# A nanobody against a bacterial cytidine deaminase

The target is a bacterial cytidine deaminase: MTSAELIKSGQERLIESATQAINSAYAPYSQFKVGAAVLTSTGEIFAGCNVENASYGLSMCAERNAIANAIIGSAQDTITIKAIAVANSHNVSCSPCGACRQVIWEFGQNAQVIFRGNQGWQTSTIKDLLPEGFSL

The starting binder is a nanobody of 120 residues: DVQLVESGGGLVQPGGSLRLSCAASGDTFGIDIMGWYRQAPGKQRELVATISIGGDIKYADSVKGRFTISRDNAKNTVYLQMNSLRPEDTAVYYCNALKNLAKFRQKLYWGQGTLVTVSS

A model of the two together, with the target as the first chain:
């Protein structure tokens, strides 16, 4: 996949929102701050940041916090994620972890995922990142 | 809620000019960025130009020097002056607005689009 899939509706704004959310992160243990922004099918954008815990299993990723904000803030009873962007304070290659991929999949099996790849911003689909996502 | 209404599209010969307008109405407080995107048949929608409430402007490379975006903040209206039009500028042009609802909560709005056709 080339990087030719450029500017789409809202992707530039989503990246900016995710990047700004980095500044709010609580990451005293790793010093690795992450911001995320979710675009819903209704055109709303919600941001989140990571929140670390001394017990690492209790740390909350930026993606989950952005999705939680979207659920609380959305005018709809349910949300559909159209796209999510993830940015980090070191500008290094970093895709969502497996747990966050499953959380994204729950609300949007066709969601686009925008993250830092080796050569800049990369867009993938949640299906490509989690091809057999769990469903009940 | 915000409504965006485009006008000014039409048929024009190569080398000609058109001026597009987009007026925002409704709950317009908090609108920051307004702009224009276009979609040619069979292609993906692409950025043409944006302008922030503070006057920061961005253009797609394909339109630099030919198109000029401007904004009347009092009227919540954005304009696109399109000069030296080419057949490849043929597309439906969509107005877009980004509204800040809170520090980390925003909403995107789109107009219905106005058709620009550049041909002999």
């Amino acid at each position: 996949m080339t990087s030719a899939e450029l500017i789409k509706s809202g992707q530039e704004r989503l990246i900016e929102s995710a990047t700004q959310a980095i500044n709010s992160a609580y990451a005293p243990y790793s010093q690795f701050k992450v911001g995320a922004a979710v675009l819903t099918s209704t055109g709303e954008i919600f941001a989140g940041c990571n929140v670390e815990n001394a017990s690492y299993g209790l740390s909350m990723c930026a993606e989950r916090n952005a999705i939680a904000n979207a659920i609380i803030g959305s005018a709809q009873d349910t949300i559909t994620i159209k796209a999510i962007a993830v940015a980090n304070s070191h500008n290094v290659s970093c895709s969502p972890c497996g747990a966050c991929r499953q959380v994204i999949w729950e609300f949007g099996q066709n969601a686009q995922v925008i993250f830092r790849g080796n050569q800049g911003w990369q867009t993938s689909t949640i299906k490509d990142l989690l091809p057999e996502g769990f469903s009940l | 809620d915000v409504q965006l209404v485009e006008s000014g599209g039409g048929l024009v010969q190569p080398g000609g000019s058109l001026r597009l307008s987009c007026a925002a109405s409704g709950d317009t407080f908090g609108i920051d960025i307004m702009g224009w995107y276009r979609q040619a048949p069979g292609k993906q929608r692409e950025l043409v130009a944006t302008i922030s409430i503070g006057g920061d402007i961005k253009y797609a490379d394909s339109v630099k020097g030919r198109f000029t975006i401007s904004r009347d903040n009092a009227k919540n209206t954005v304009y696109l002056q399109m000069n030296s039009l080419r057949p490849e500028d043929t597309a439906v042009y969509y107005c877009n607005a980004l509204k800040n609802l809170a520090k980390f909560r925003q909403k995107l709005y789109w107009g219905q689009g106005t058709l620009v056709t550049v041909s002999s």

The site considered here combines a helical surface near the target's N-terminus with neighbouring strands. None of these binders has been made or assayed, so every structure and binding effect is a computed prediction. Residues are numbered sequentially along each chain, without an antibody numbering scheme.

Each step is compared with the baseline, the best design so far. The first baseline is the starting nanobody, which has no reliable modelled position on the target.

## The CDR3 and CDR2 loops

The first step pairs R105N with Q106G in the binder's CDR3, and is predicted to weaken binding. It removes a positive charge and shortens two long polar side chains. Neither design docks convincingly, so no contact explains the loss.

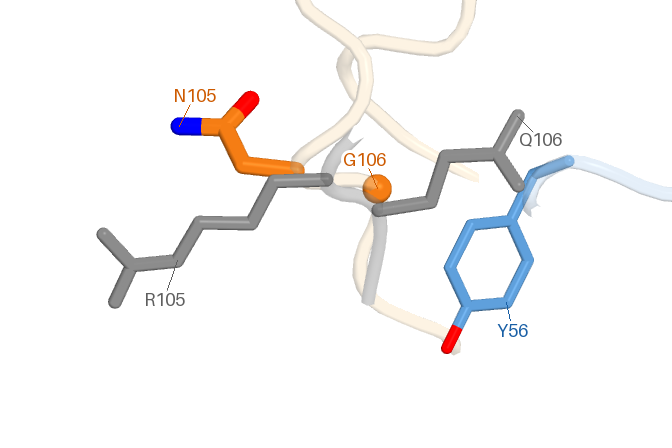
R105N and Q106G near target Y56, with the old binder laid onto the new pose; in close-ups, old side chains are gray, new ones orange and target residues blue. These views use one predicted model apiece and draw its polar contacts as dashes; the description keeps to bonds found in a majority of the models.

Computationally, the binder carrying Q106W compares unfavorably with the baseline. A bulky indole replaces a flexible amide in CDR3, but the binder still finds no dependable pose.

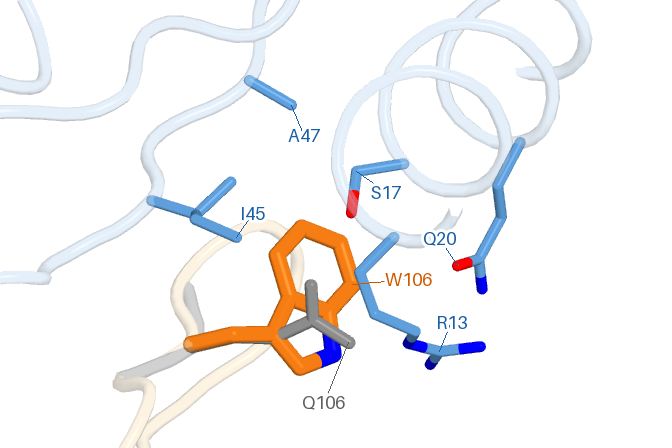
Q106W with target R13, S17, Q20, I45 and A47.

If the binder takes on R105E, its predicted engagement with the target is impaired. Reversing the charge at this CDR3 position leaves the placement uncertain, with no contacts to interpret.

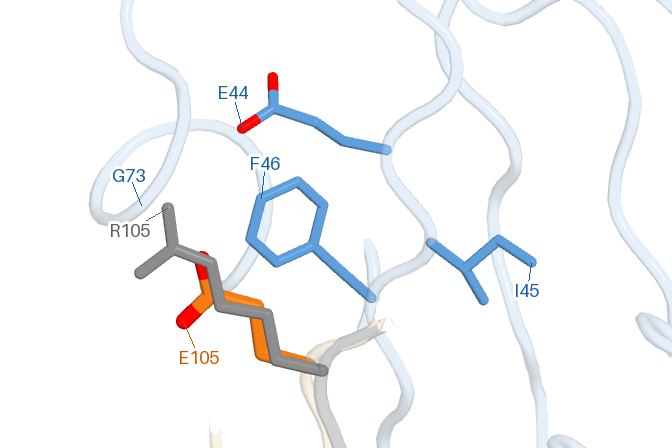
R105E with target E44, I45, F46 and G73.

For K58L, in CDR2, the computed verdict is a poorer binder. Leucine exchanges a charged tip for a branched hydrocarbon, and the pose remains unresolved. The starting sequence stays as the baseline.

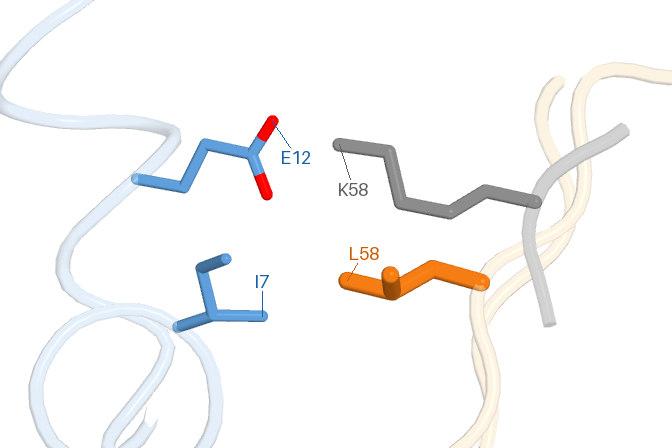
K58L with target I7 and E12.

Against the target, L98W and R105Y together make for a far better predicted binder. With these two CDR3 replacements, a defined pose emerges. Binder W98 rests against target G10, R13 and I45, while binder Y105 hydrogen-bonds to target E44 and lies against both E44 and F46.

Glycine leaves room on a helix face that a broad indole can plausibly fill, and tyrosine offers both a ring for packing and a hydroxyl for the carboxylate. Because the replacements arrive together, neither can claim the gain alone. Both enter the baseline.

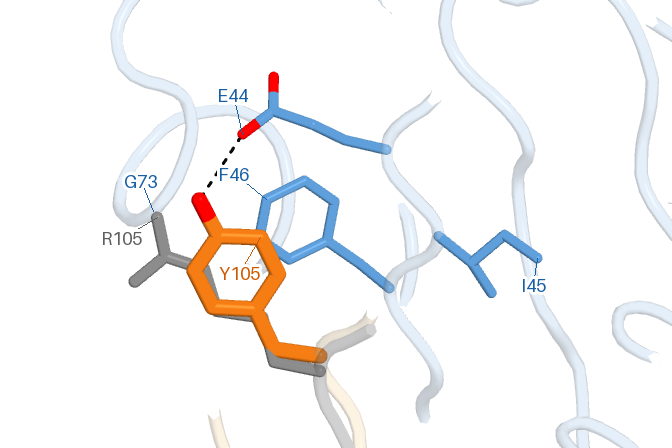
R105Y with target E44, I45, F46 and G73.

## Along the target's strand

In the presence of F104W and L108H, both in CDR3, predicted binding is greatly diminished. In the baseline, binder F104 nestles against target Q20, A21 and A47 and makes a backbone hydrogen bond with A47. Binder L108 touches target G43 and bonds to it, also backbone to backbone.

The variant loses its defined pose. Tryptophan may be too large for the first site, or histidine may suit the second poorly; this step cannot distinguish them.

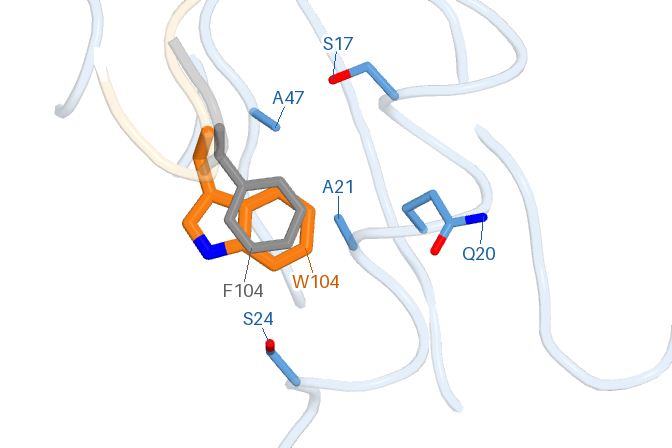
F104W with target S17, Q20, A21, S24 and A47.

Combining T50S in CDR2 with L108V in CDR3 is predicted to strengthen binding. Binder position 50 makes no persistent target contact with either side chain. V108 keeps leucine's packing and backbone bond with target G43, and the binder's framework W110 now reaches target S9.

Valine favors extended backbone conformations, and its smaller size may let W110 approach, although a contribution from S50 cannot be excluded. Both replacements are carried forward.

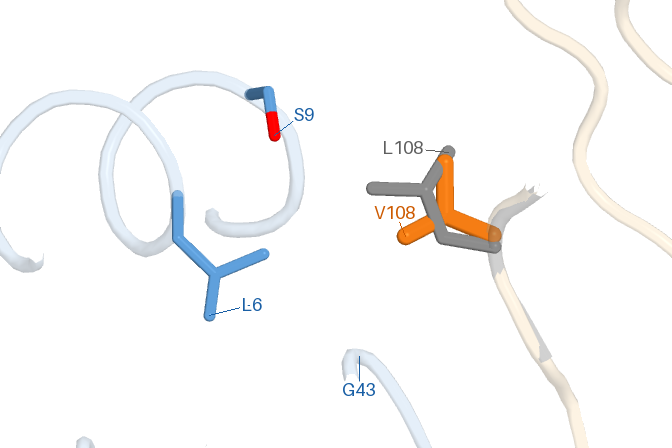
L108V with target L6, S9 and G43.

## Around the target's R13

Computationally, the binder carrying D32L in CDR1 fares much worse than the baseline. Binder D32 forms a salt bridge with target R13, whereas leucine only grazes it. The hydrogen bond from binder N100 to R13 also disappears.

New hydrogen bonds, from binder Q39 to target E5 and from binder W98 to the backbone of target S9, do not compensate. The likely lesson is that this arginine needs a charged partner, which a similarly shaped hydrocarbon cannot supply.

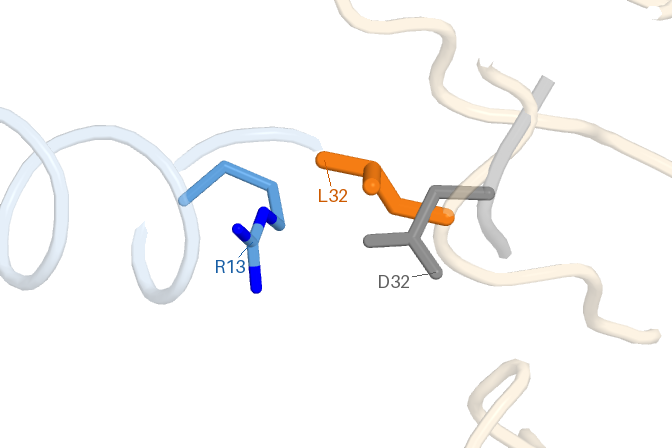
D32L with target R13.

If the binder takes on W98E and N100Q in CDR3, its predicted engagement is severely impaired. The baseline covers target G10, R13 and I45 with W98 and hydrogen-bonds to R13 through N100. The variant cannot be placed reliably.

Glutamate could in principle pair with arginine, but it lacks the indole's broad nonpolar face. The longer amide at position 100 may also share the blame.

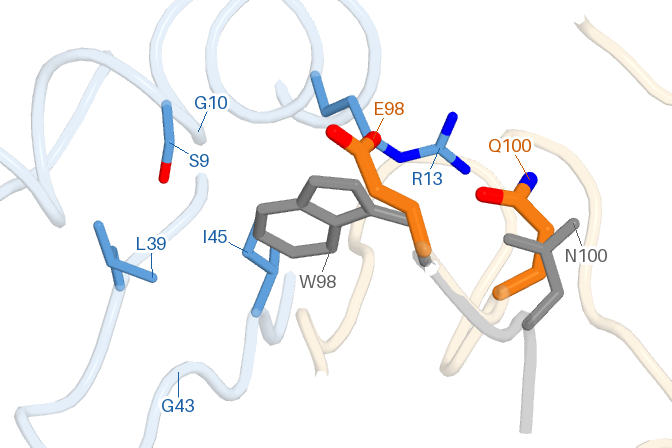
W98E and N100Q, laid onto the earlier design's pose, with target S9, G10, R13, L39, G43 and I45.

## CDR3 across helix and strand

For F104H with K107N, both in CDR3, the computed verdict is a much poorer binder. The baseline sets F104 against target Q20, A21 and A47, and K107 along target E44. After the replacements, no stable placement is found.

Histidine is smaller and more polar than phenylalanine, probably a poor match for two alanines, while asparagine lacks lysine's reach and charge. Either could be responsible.

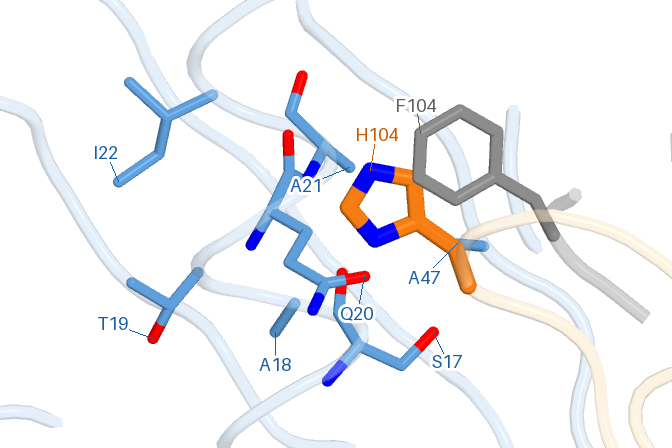
F104H, laid onto the earlier design's pose, with target S17, A18, T19, Q20, A21, I22 and A47.

Against the target, D32G in CDR1 and Q106D in CDR3 make for a far worse predicted binder. Beforehand, binder D32 pairs with target R13, and binder Q106 hydrogen-bonds to that arginine while its backbone bonds to target I45. Afterwards, the pose is undefined.

The pair alters two partners of R13 at once. Evidently, a short carboxylate at position 106 does not make up for what is removed.

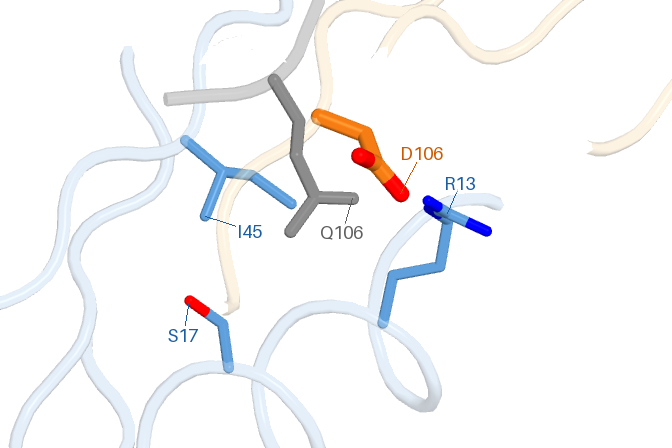
Q106D, laid onto the earlier design's pose, with target R13, S17 and I45.

In the presence of Y105K, predicted binding is diminished. Binder Y105 packs against target E44 and F46 and hydrogen-bonds to E44. Lysine forms a salt bridge with E44, still touches F46 and hydrogen-bonds to the backbone of target G73. Binder K107 also gains a bond to the backbone of target T42.

These additions look attractive, yet the design fares worse. Exposed polar contacts compete with water, and they may be worth less here than the packing of a rigid ring.

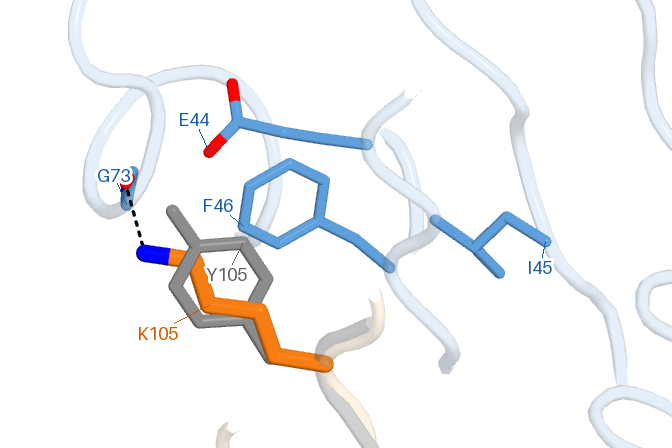
Y105K with target E44, I45, F46 and G73.

Y105D is predicted to weaken binding sharply. Tyrosine's contacts with target E44 and F46 give way to an unresolved pose. Aspartate removes the ring and would put a negative charge beside E44, which may explain why it costs more than lysine. The baseline keeps Y105.

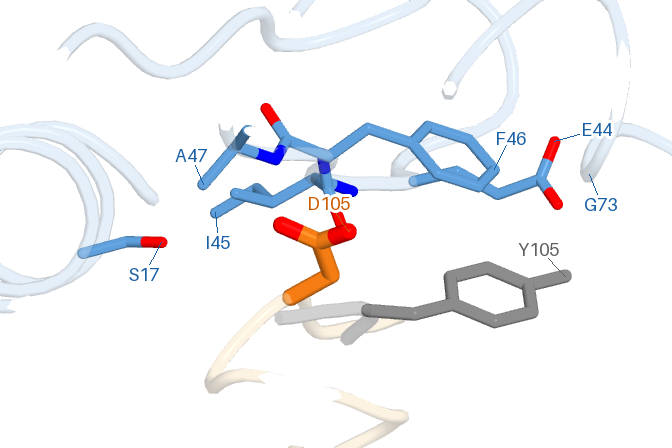
Y105D, laid onto the earlier design's pose, with target S17, E44, I45, F46, A47 and G73.

## CDR1 and the ends of the CDR3 strand

Computationally, the binder carrying I33E in CDR1 compares favorably with the baseline. Binder I33 merely leans on target R13, whereas E33 forms a salt bridge with it. An arginine can engage more than one carboxylate, and this single replacement suggests that a second, beside binder D32, is useful. E33 joins the baseline.

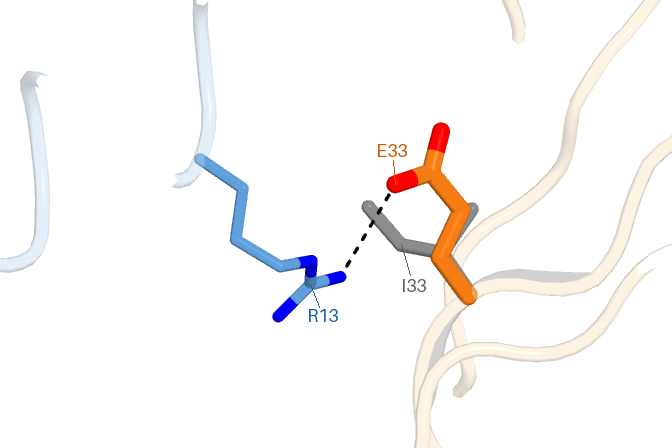
I33E with target R13.

If the binder takes on F104L and V108T in CDR3, its predicted engagement is greatly impaired. Binder L104 retains the contacts with target A21 and A47, including the backbone bond, but no longer reaches Q20. T108 keeps valine's contacts with target G43, and binder K107 gains a bond to the backbone of target T42.

Leucine may underfill the space that phenylalanine occupies, and threonine adds polarity where valine has none. The visible changes are small for so large a loss and explain it only partly.

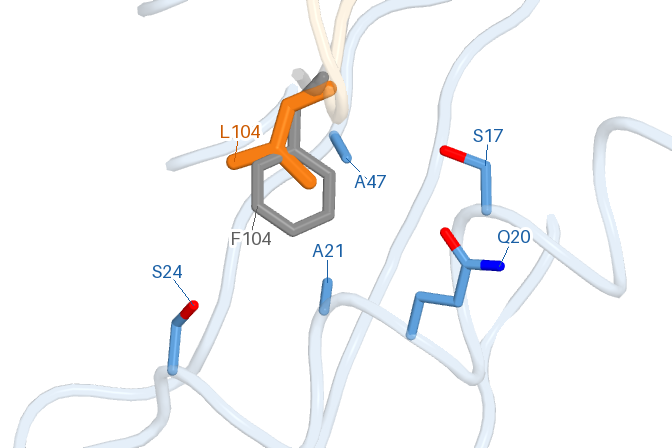
F104L with target S17, Q20, A21, S24 and A47.

## What the target asks of a binder

The best design carries I33E, T50S, L98W, R105Y and L108V. It is predicted to bind far better than the start, with moderate confidence in the modelled interface.

Its sequence is: DVQLVESGGGLVQPGGSLRLSCAASGDTFGIDEMGWYRQAPGKQRELVASISIGGDIKYADSVKGRFTISRDNAKNTVYLQMNSLRPEDTAVYYCNAWKNLAKFYQKVYWGQGTLVTVSS

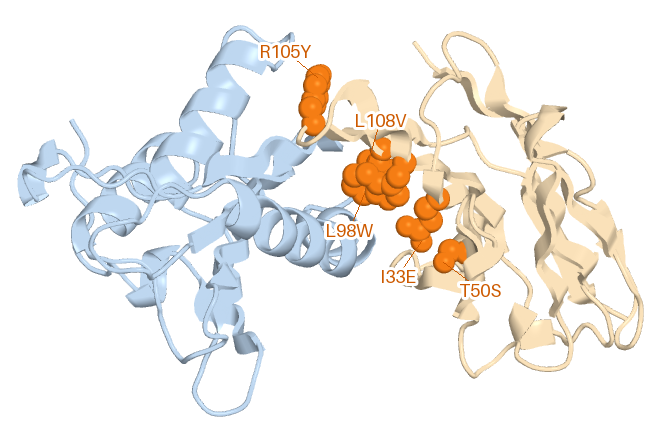
The final complex, with the target pale blue, the binder pale orange and side chains that differ from the start as orange spheres.

The predictions favor a CDR3 that runs along the target's strand, with backbone hydrogen bonds from binder F104, Q106 and V108 to target A47, I45 and G43, respectively. Aromatic side chains supply much of the packing: binder W98 over target G10, R13 and I45, binder F104 against target Q20, A21 and A47, and binder Y105 beside target E44 and F46. A compact nonpolar residue appears to suit binder position 108.

They also favor acidic residues at binder positions 32 and 33 to pair with target R13, supported by a hydrogen bond from binder Q106. At the margins, binder K58 forms a salt bridge with target E12, and the binder's framework residues Y37, Q44, R45 and W110 cover the target's M1, E5 and S9.

The predictions argue against removing the charge at binder position 32 or trading Y105 for a charged residue. Replacing W98 or F104 also looks risky, although every such variant carries a second replacement. Throughout, extra hydrogen bonds alone are an unreliable sign of better predicted binding.